Student: The target is 4-hydroxy 2-oxovalerate aldolase from Actinomycetes: MKNVALLDVTLRDGGYVNGHTWSRQQAATVVSACATAHIPFCEVGYYRPRRHDVDGADRPTSCCPDDHLRTLCAANPTVTVTVMAHARDVHPTDYRRLAALGVGMVRLPAQHAILADLTPHVEAARAAGLRVAVNLIRVSELSARAVAAAARLAEQWQVDAFYLADSNGSLFPEQVDRLIRVAGVETAVPLGFHAHDGLSLAFINSLSAVEAGCRYLDASLGGMGKGGGNLALELIAGYLRARSQAPHAMTPLARTAAEVLKPWRDGVLARCESIAGGLLDLNVDTIKDRRDQNQRELFTLVDAISG

The starting minibinder is: MKSLEEFKEEFAEIKDKYDFDDEDKGEMLSELEELYDELVDYIIDNGIDDPEAKELLHQIDDLLDKYDND

How does it sit?

Tutor: Its second and third helices lie against a mostly helical, arginine-rich surface. All structures and outcomes here are computed rather than measured, with changes in binding reflecting how a prediction rates each interface.

The binder has 70 residues, so the higher numbers I mention belong to the target. Binder Glu33, Asp61, Asp65 and Asp68 form salt bridges with target Arg145, while Tyr36 and Leu64 rest against it. Asp61 also pairs with Arg152, and Asp37 and Asp41 with Arg178. Val40, Ile43 and Ile44 cover the hydrophobic patch of Val182 and Val185. Lys54 hydrogen-bonds to the Val185 backbone, and His58 to Glu186.

Student: What does p.Ile43Leu + p.Ile44Trp do?

Tutor: The modelled interface deteriorates sharply. Ile43 originally touches Val185, and Ile44 meets Arg181 and Val182, but this candidate has no reliable placement. Tryptophan may be too bulky there.

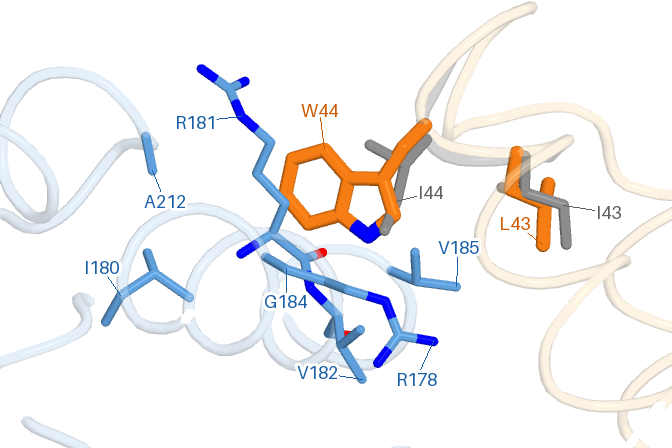
Replacements p.Ile43Leu + p.Ile44Trp are overlaid on the earlier pose near Arg181, Val182 and Val185, with old side chains gray, new ones orange and target residues blue. In every panel, a dashed line is a polar contact in that particular model; the description keeps to bonds found in a majority of the models.

Student: And p.Tyr36Phe + p.Asp41Ser?

Tutor: The predicted effect is negative. Phe36 keeps the ring against Arg145 and adds Ala148. Ser41 only hydrogen-bonds to Arg178, however, and Asp37 also loses its salt bridge there, suggesting that charge pairing matters.

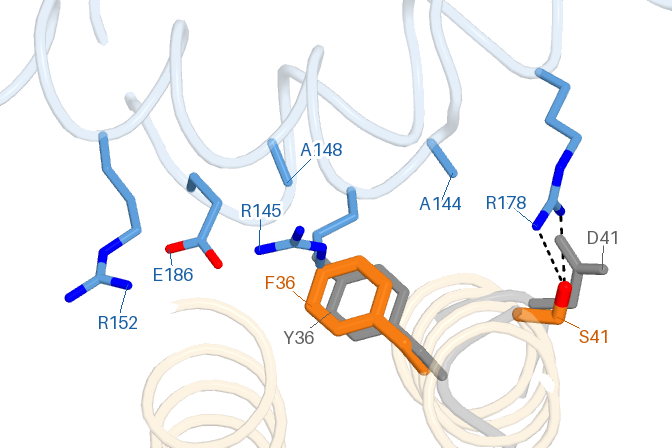
Replacements p.Tyr36Phe + p.Asp41Ser appear with Arg145, Ala148 and Arg178.

Student: What about p.Glu33Gly + p.Asp61Gln + p.Leu64Ala?

Tutor: The modelled interaction gets weaker. Positions 33 and 61 lose their salt bridges, with Gln61 instead reaching Ala149 and the Arg145 backbone. Ala64 still touches Arg145, and Asp62 picks up Arg152. Glycine may also loosen the helix.

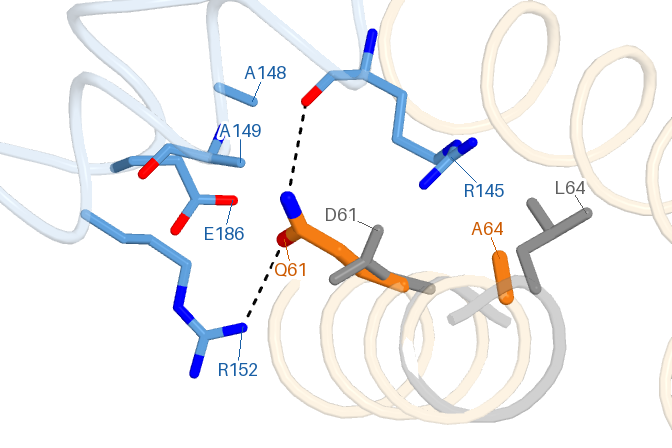
Replacements p.Asp61Gln + p.Leu64Ala appear with Arg145, Ala149 and Arg152.

Student: How does p.Tyr36Asp + p.Asp41Ser + p.Asp61Asn fare?

Tutor: It is predicted to be very harmful, leaving the binder's position uncertain. Losing the ring against Arg145 along with acids that pair with Arg145, Arg152 and Arg178 probably removes too much support.

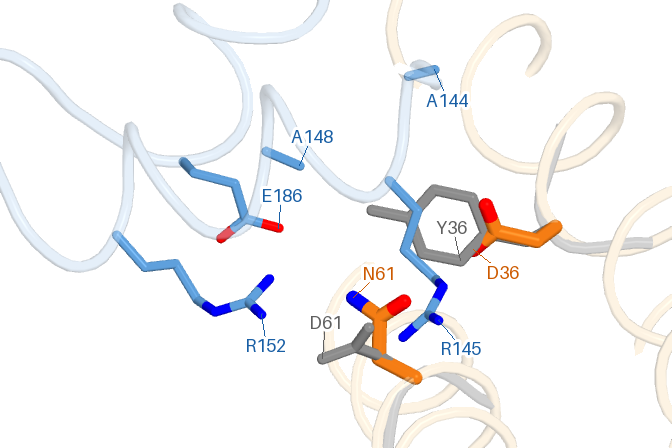
Replacements p.Tyr36Asp + p.Asp61Asn are overlaid on the earlier pose near Arg145 and Arg152.

Student: And p.Val40Ala + p.Lys54Asp + p.Asp68Pro?

Tutor: The predicted effect is strongly negative, and no dependable arrangement emerges. Alanine offers Val182 less surface, aspartate cannot donate lysine's hydrogen bond to Val185, and proline removes an Arg145 partner. Any could contribute.

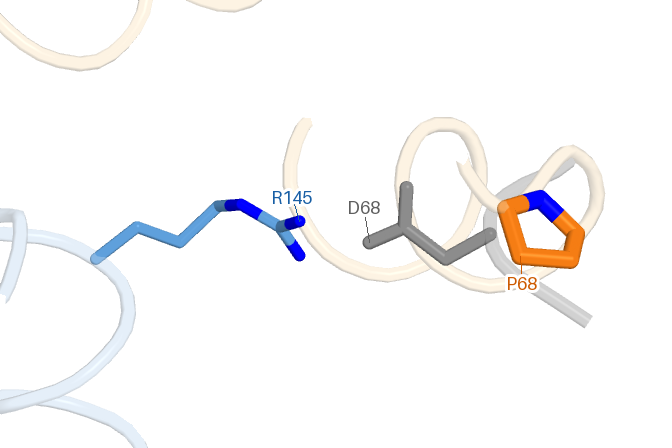
Replacement p.Asp68Pro is overlaid on the earlier pose beside Arg145.

Student: What happens with p.Glu33Ala + p.Leu57Tyr + p.Leu64Met?

Tutor: The modelled interaction gets much weaker, without a trustworthy docking. Leu57 only grazes Val185 and Glu186, and tyrosine might not fit there. The other replacements alter neighbours of Arg145, so the cause stays open.

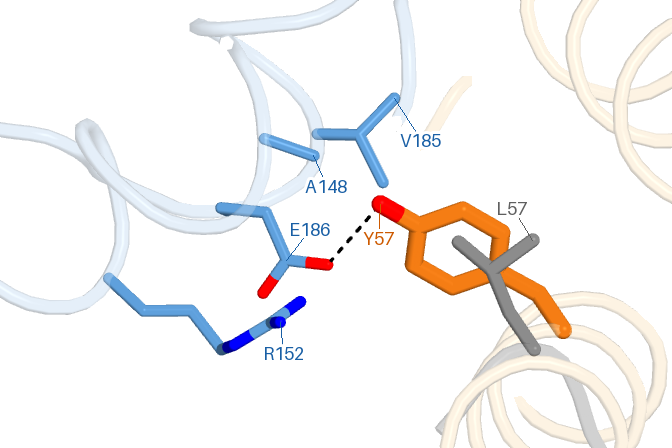
Replacement p.Leu57Tyr is shown with Val185 and Glu186.

Student: And p.Ile44Ala + p.Asp61Glu + p.Asp68Glu?

Tutor: The modelled interface deteriorates badly. Ala44 loses Val182 and scarcely reaches Arg181, while the bridge from Asp41 to Arg178 disappears. Glu61 keeps Arg152 but sits near Glu186, where like charges may repel. Glu68 preserves the Arg145 pairing.

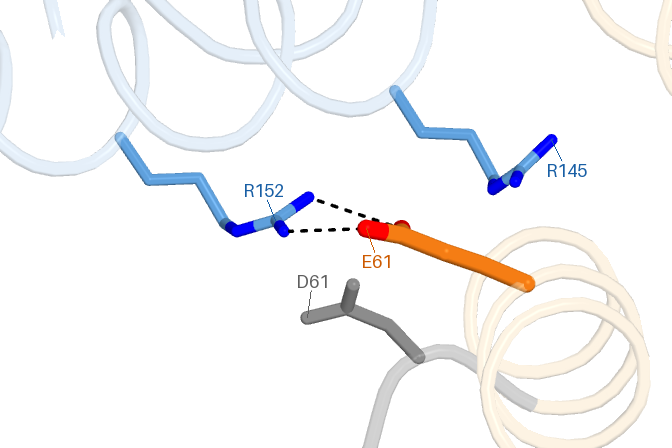
Replacement p.Asp61Glu is shown with Arg145 and Arg152.

Student: What of p.Ile43Asn + p.Lys54Leu?

Tutor: This candidate is predicted to be very harmful. Polar Asn43 lets go of Val185. Leu54 still touches that valine but loses the backbone hydrogen bond, and Ile44 slips off Val182. Poorer coverage of the valines is a plausible cause.

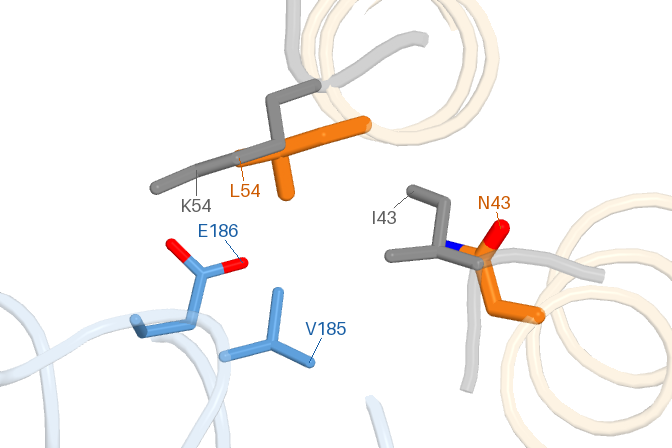
Replacements p.Ile43Asn + p.Lys54Leu appear with Val185 and Glu186.

Student: And p.Asp37Lys + p.Ile43Val?

Tutor: The predicted effect is heavily negative, and the binder cannot be placed with confidence. Lysine puts a positive charge where aspartate pairs with Arg178, probably causing repulsion, while valine offers Val185 less surface.

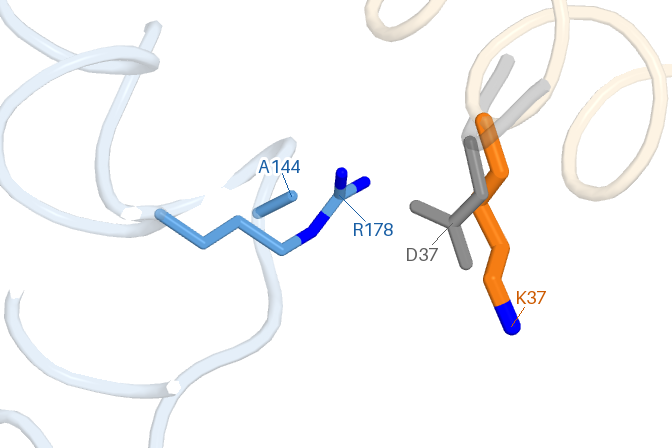
Replacement p.Asp37Lys is shown with Ala144 and Arg178.

Student: How about p.Glu33Gln + p.Leu57Tyr + p.Asp68Tyr?

Tutor: The modelled interaction becomes far weaker. Acids facing Arg145 are removed, and tyrosine again replaces the leucine near Val185. Without a reliable structure, lost charge and crowding both remain guesses.

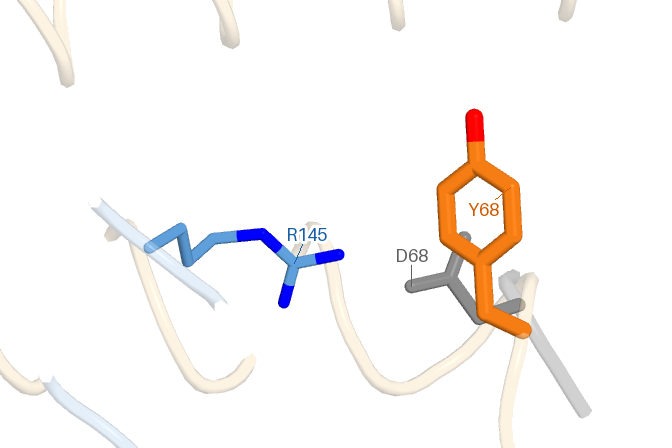
Replacement p.Asp68Tyr is overlaid on the earlier pose beside Arg145.

Student: And p.Val40Phe + p.Asp68Asn?

Tutor: The modelled interface deteriorates severely, with no settled placement. Phenylalanine may overfill valine's space against Val182, and neutral asparagine cannot keep the salt bridge to Arg145.

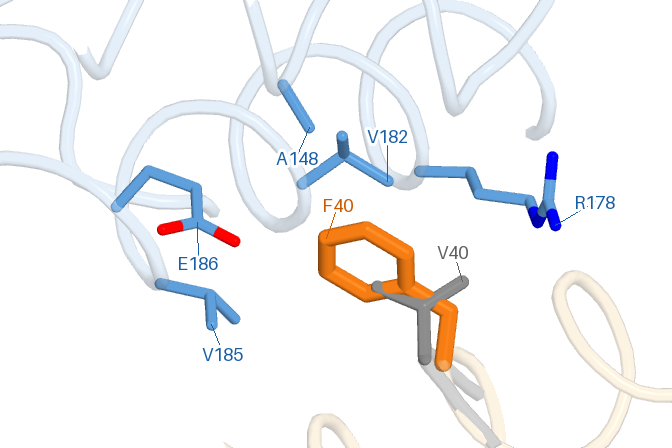
Replacement p.Val40Phe is shown with Val182 and Val185.

Student: What does p.Asp37Asn + p.Lys54Tyr do?

Tutor: It is predicted to be highly harmful, and its contacts are uncertain. Giving up both Asp37's charge beside Arg178 and lysine's hydrogen bond to Val185 could explain that.

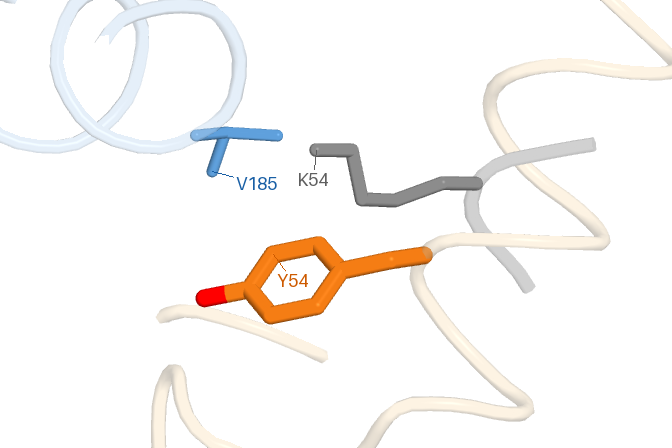
Replacement p.Lys54Tyr is shown with Val185.

Student: And p.Val40Ile + p.Asp61Ser?

Tutor: The modelled interface improves, and this candidate replaces the start as the working design. Ile40 keeps Val182 and also reaches Val185. Ser61 gives up the bridges to Arg145 and Arg152, while His58 gains contact with Arg152. Isoleucine's extra carbon plausibly fills out the patch, though neither replacement is tested alone.

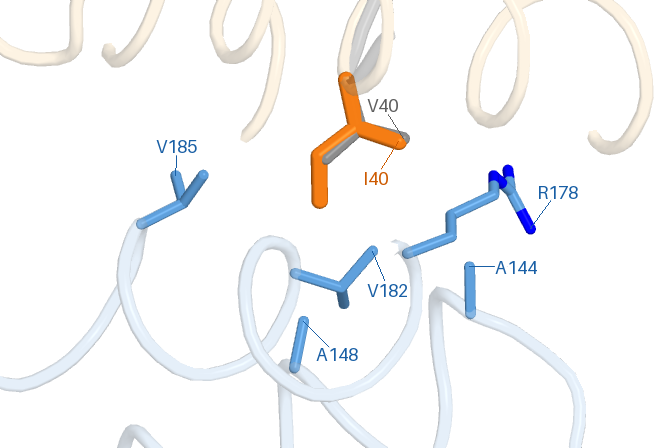
Replacement p.Val40Ile is shown with Val182 and Val185.

Student: From there, what about p.Glu33Ile + p.Ile44Leu + p.Lys54Leu?

Tutor: The modelled interaction gets much weaker. Ile33 leaves Arg145, Leu44 holds Arg181 but loses Val182, and Leu54 lacks the hydrogen bond to Val185. Asp37's bridge to Arg178 also goes. Shape may matter at position 44 as well as hydrophobicity.

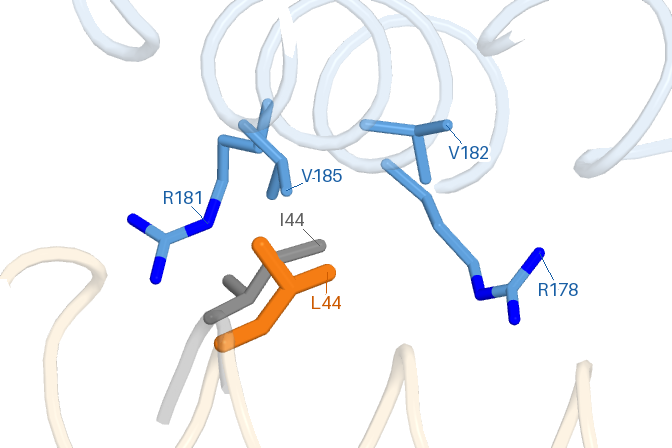
Replacement p.Ile44Leu is shown with Arg181 and Val182.

Student: And p.Glu33Gln + p.Ile48Val + p.Leu64Ile?

Tutor: It is predicted to be harmless but brings no clear gain, so the working design stays. Val48, in a loop, keeps the contact with Val185, as Ile64 does with Arg145. Positions 33 and 68 lose their bridges to Arg145, perhaps offset by a new hydrogen bond from Ser61.

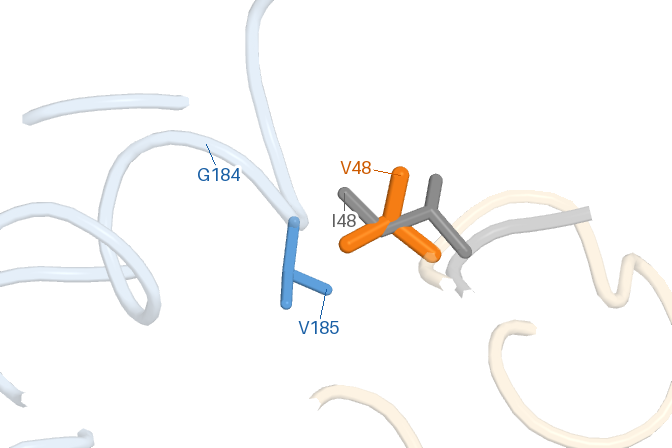
Replacement p.Ile48Val is shown with Gly184 and Val185.

Student: How does p.Asp45Ala + p.Leu64Ala + p.Asp68Glu fare?

Tutor: The predicted effect is positive, and all three are carried forward. Position 45 has no lasting target contact before or after. Ala64 still touches Arg145, Glu68 retains the salt bridge, and Ser61 now rests against that arginine. These similar contacts do not really explain the gain, and both Ala64 and Glu68 also occur in candidates that fare worse.

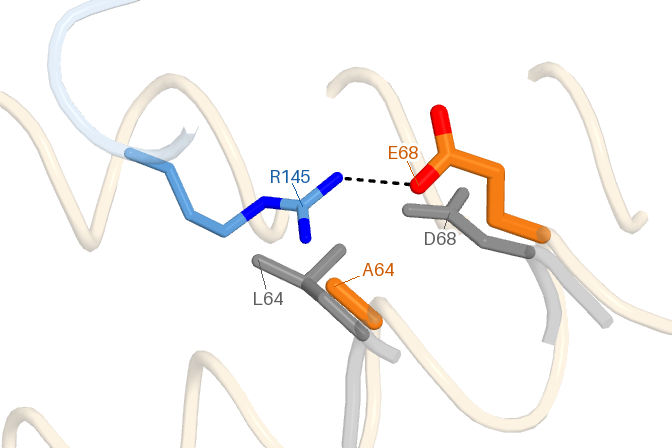
Replacements p.Leu64Ala + p.Asp68Glu appear with Arg145.

Student: Which design comes out best overall?

Tutor: The one carrying p.Val40Ile + p.Asp45Ala + p.Asp61Ser + p.Leu64Ala + p.Asp68Glu. Its interface is confidently predicted, and the modelled interaction is much stronger than at the start.

Its sequence is: MKSLEEFKEEFAEIKDKYDFDDEDKGEMLSELEELYDELIDYIIANGIDDPEAKELLHQISDLADKYEND

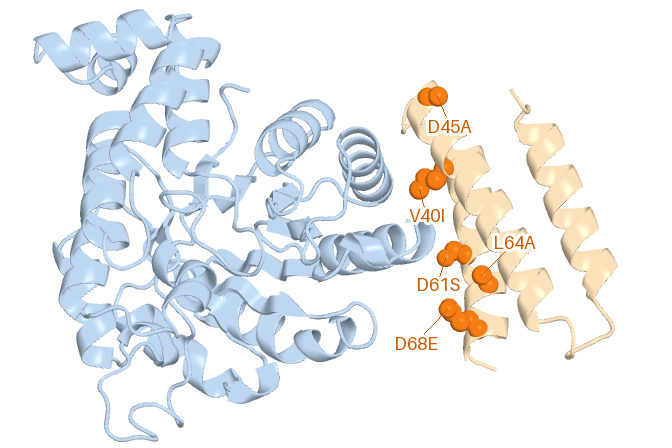
The whole final complex shows the target in pale blue and the binder in pale orange, with side chains that differ from the start as orange spheres.

Student: What does this target want from a binder?

Tutor: The predictions favor close hydrophobic packing flanked by acids, though every candidate combines replacements, so individual roles are inferred. Isoleucines at binder positions 40, 43 and 44 cover target Val182 and Val185, with isoleucine or valine at 48. Asp37 and Asp41 pair with Arg178, while Lys54 and His58 hydrogen-bond to the Val185 backbone and Glu186.

Around Arg145, the favored design has Tyr36 and acids at 33, 65 and 68, but not every salt bridge is needed, and small residues fit at 61 and 64. The predictions argue against large rings at 40, 44 or 57, shrinking the residues over the valines, replacing Lys54, and removing or reversing the negative charge facing Arg178.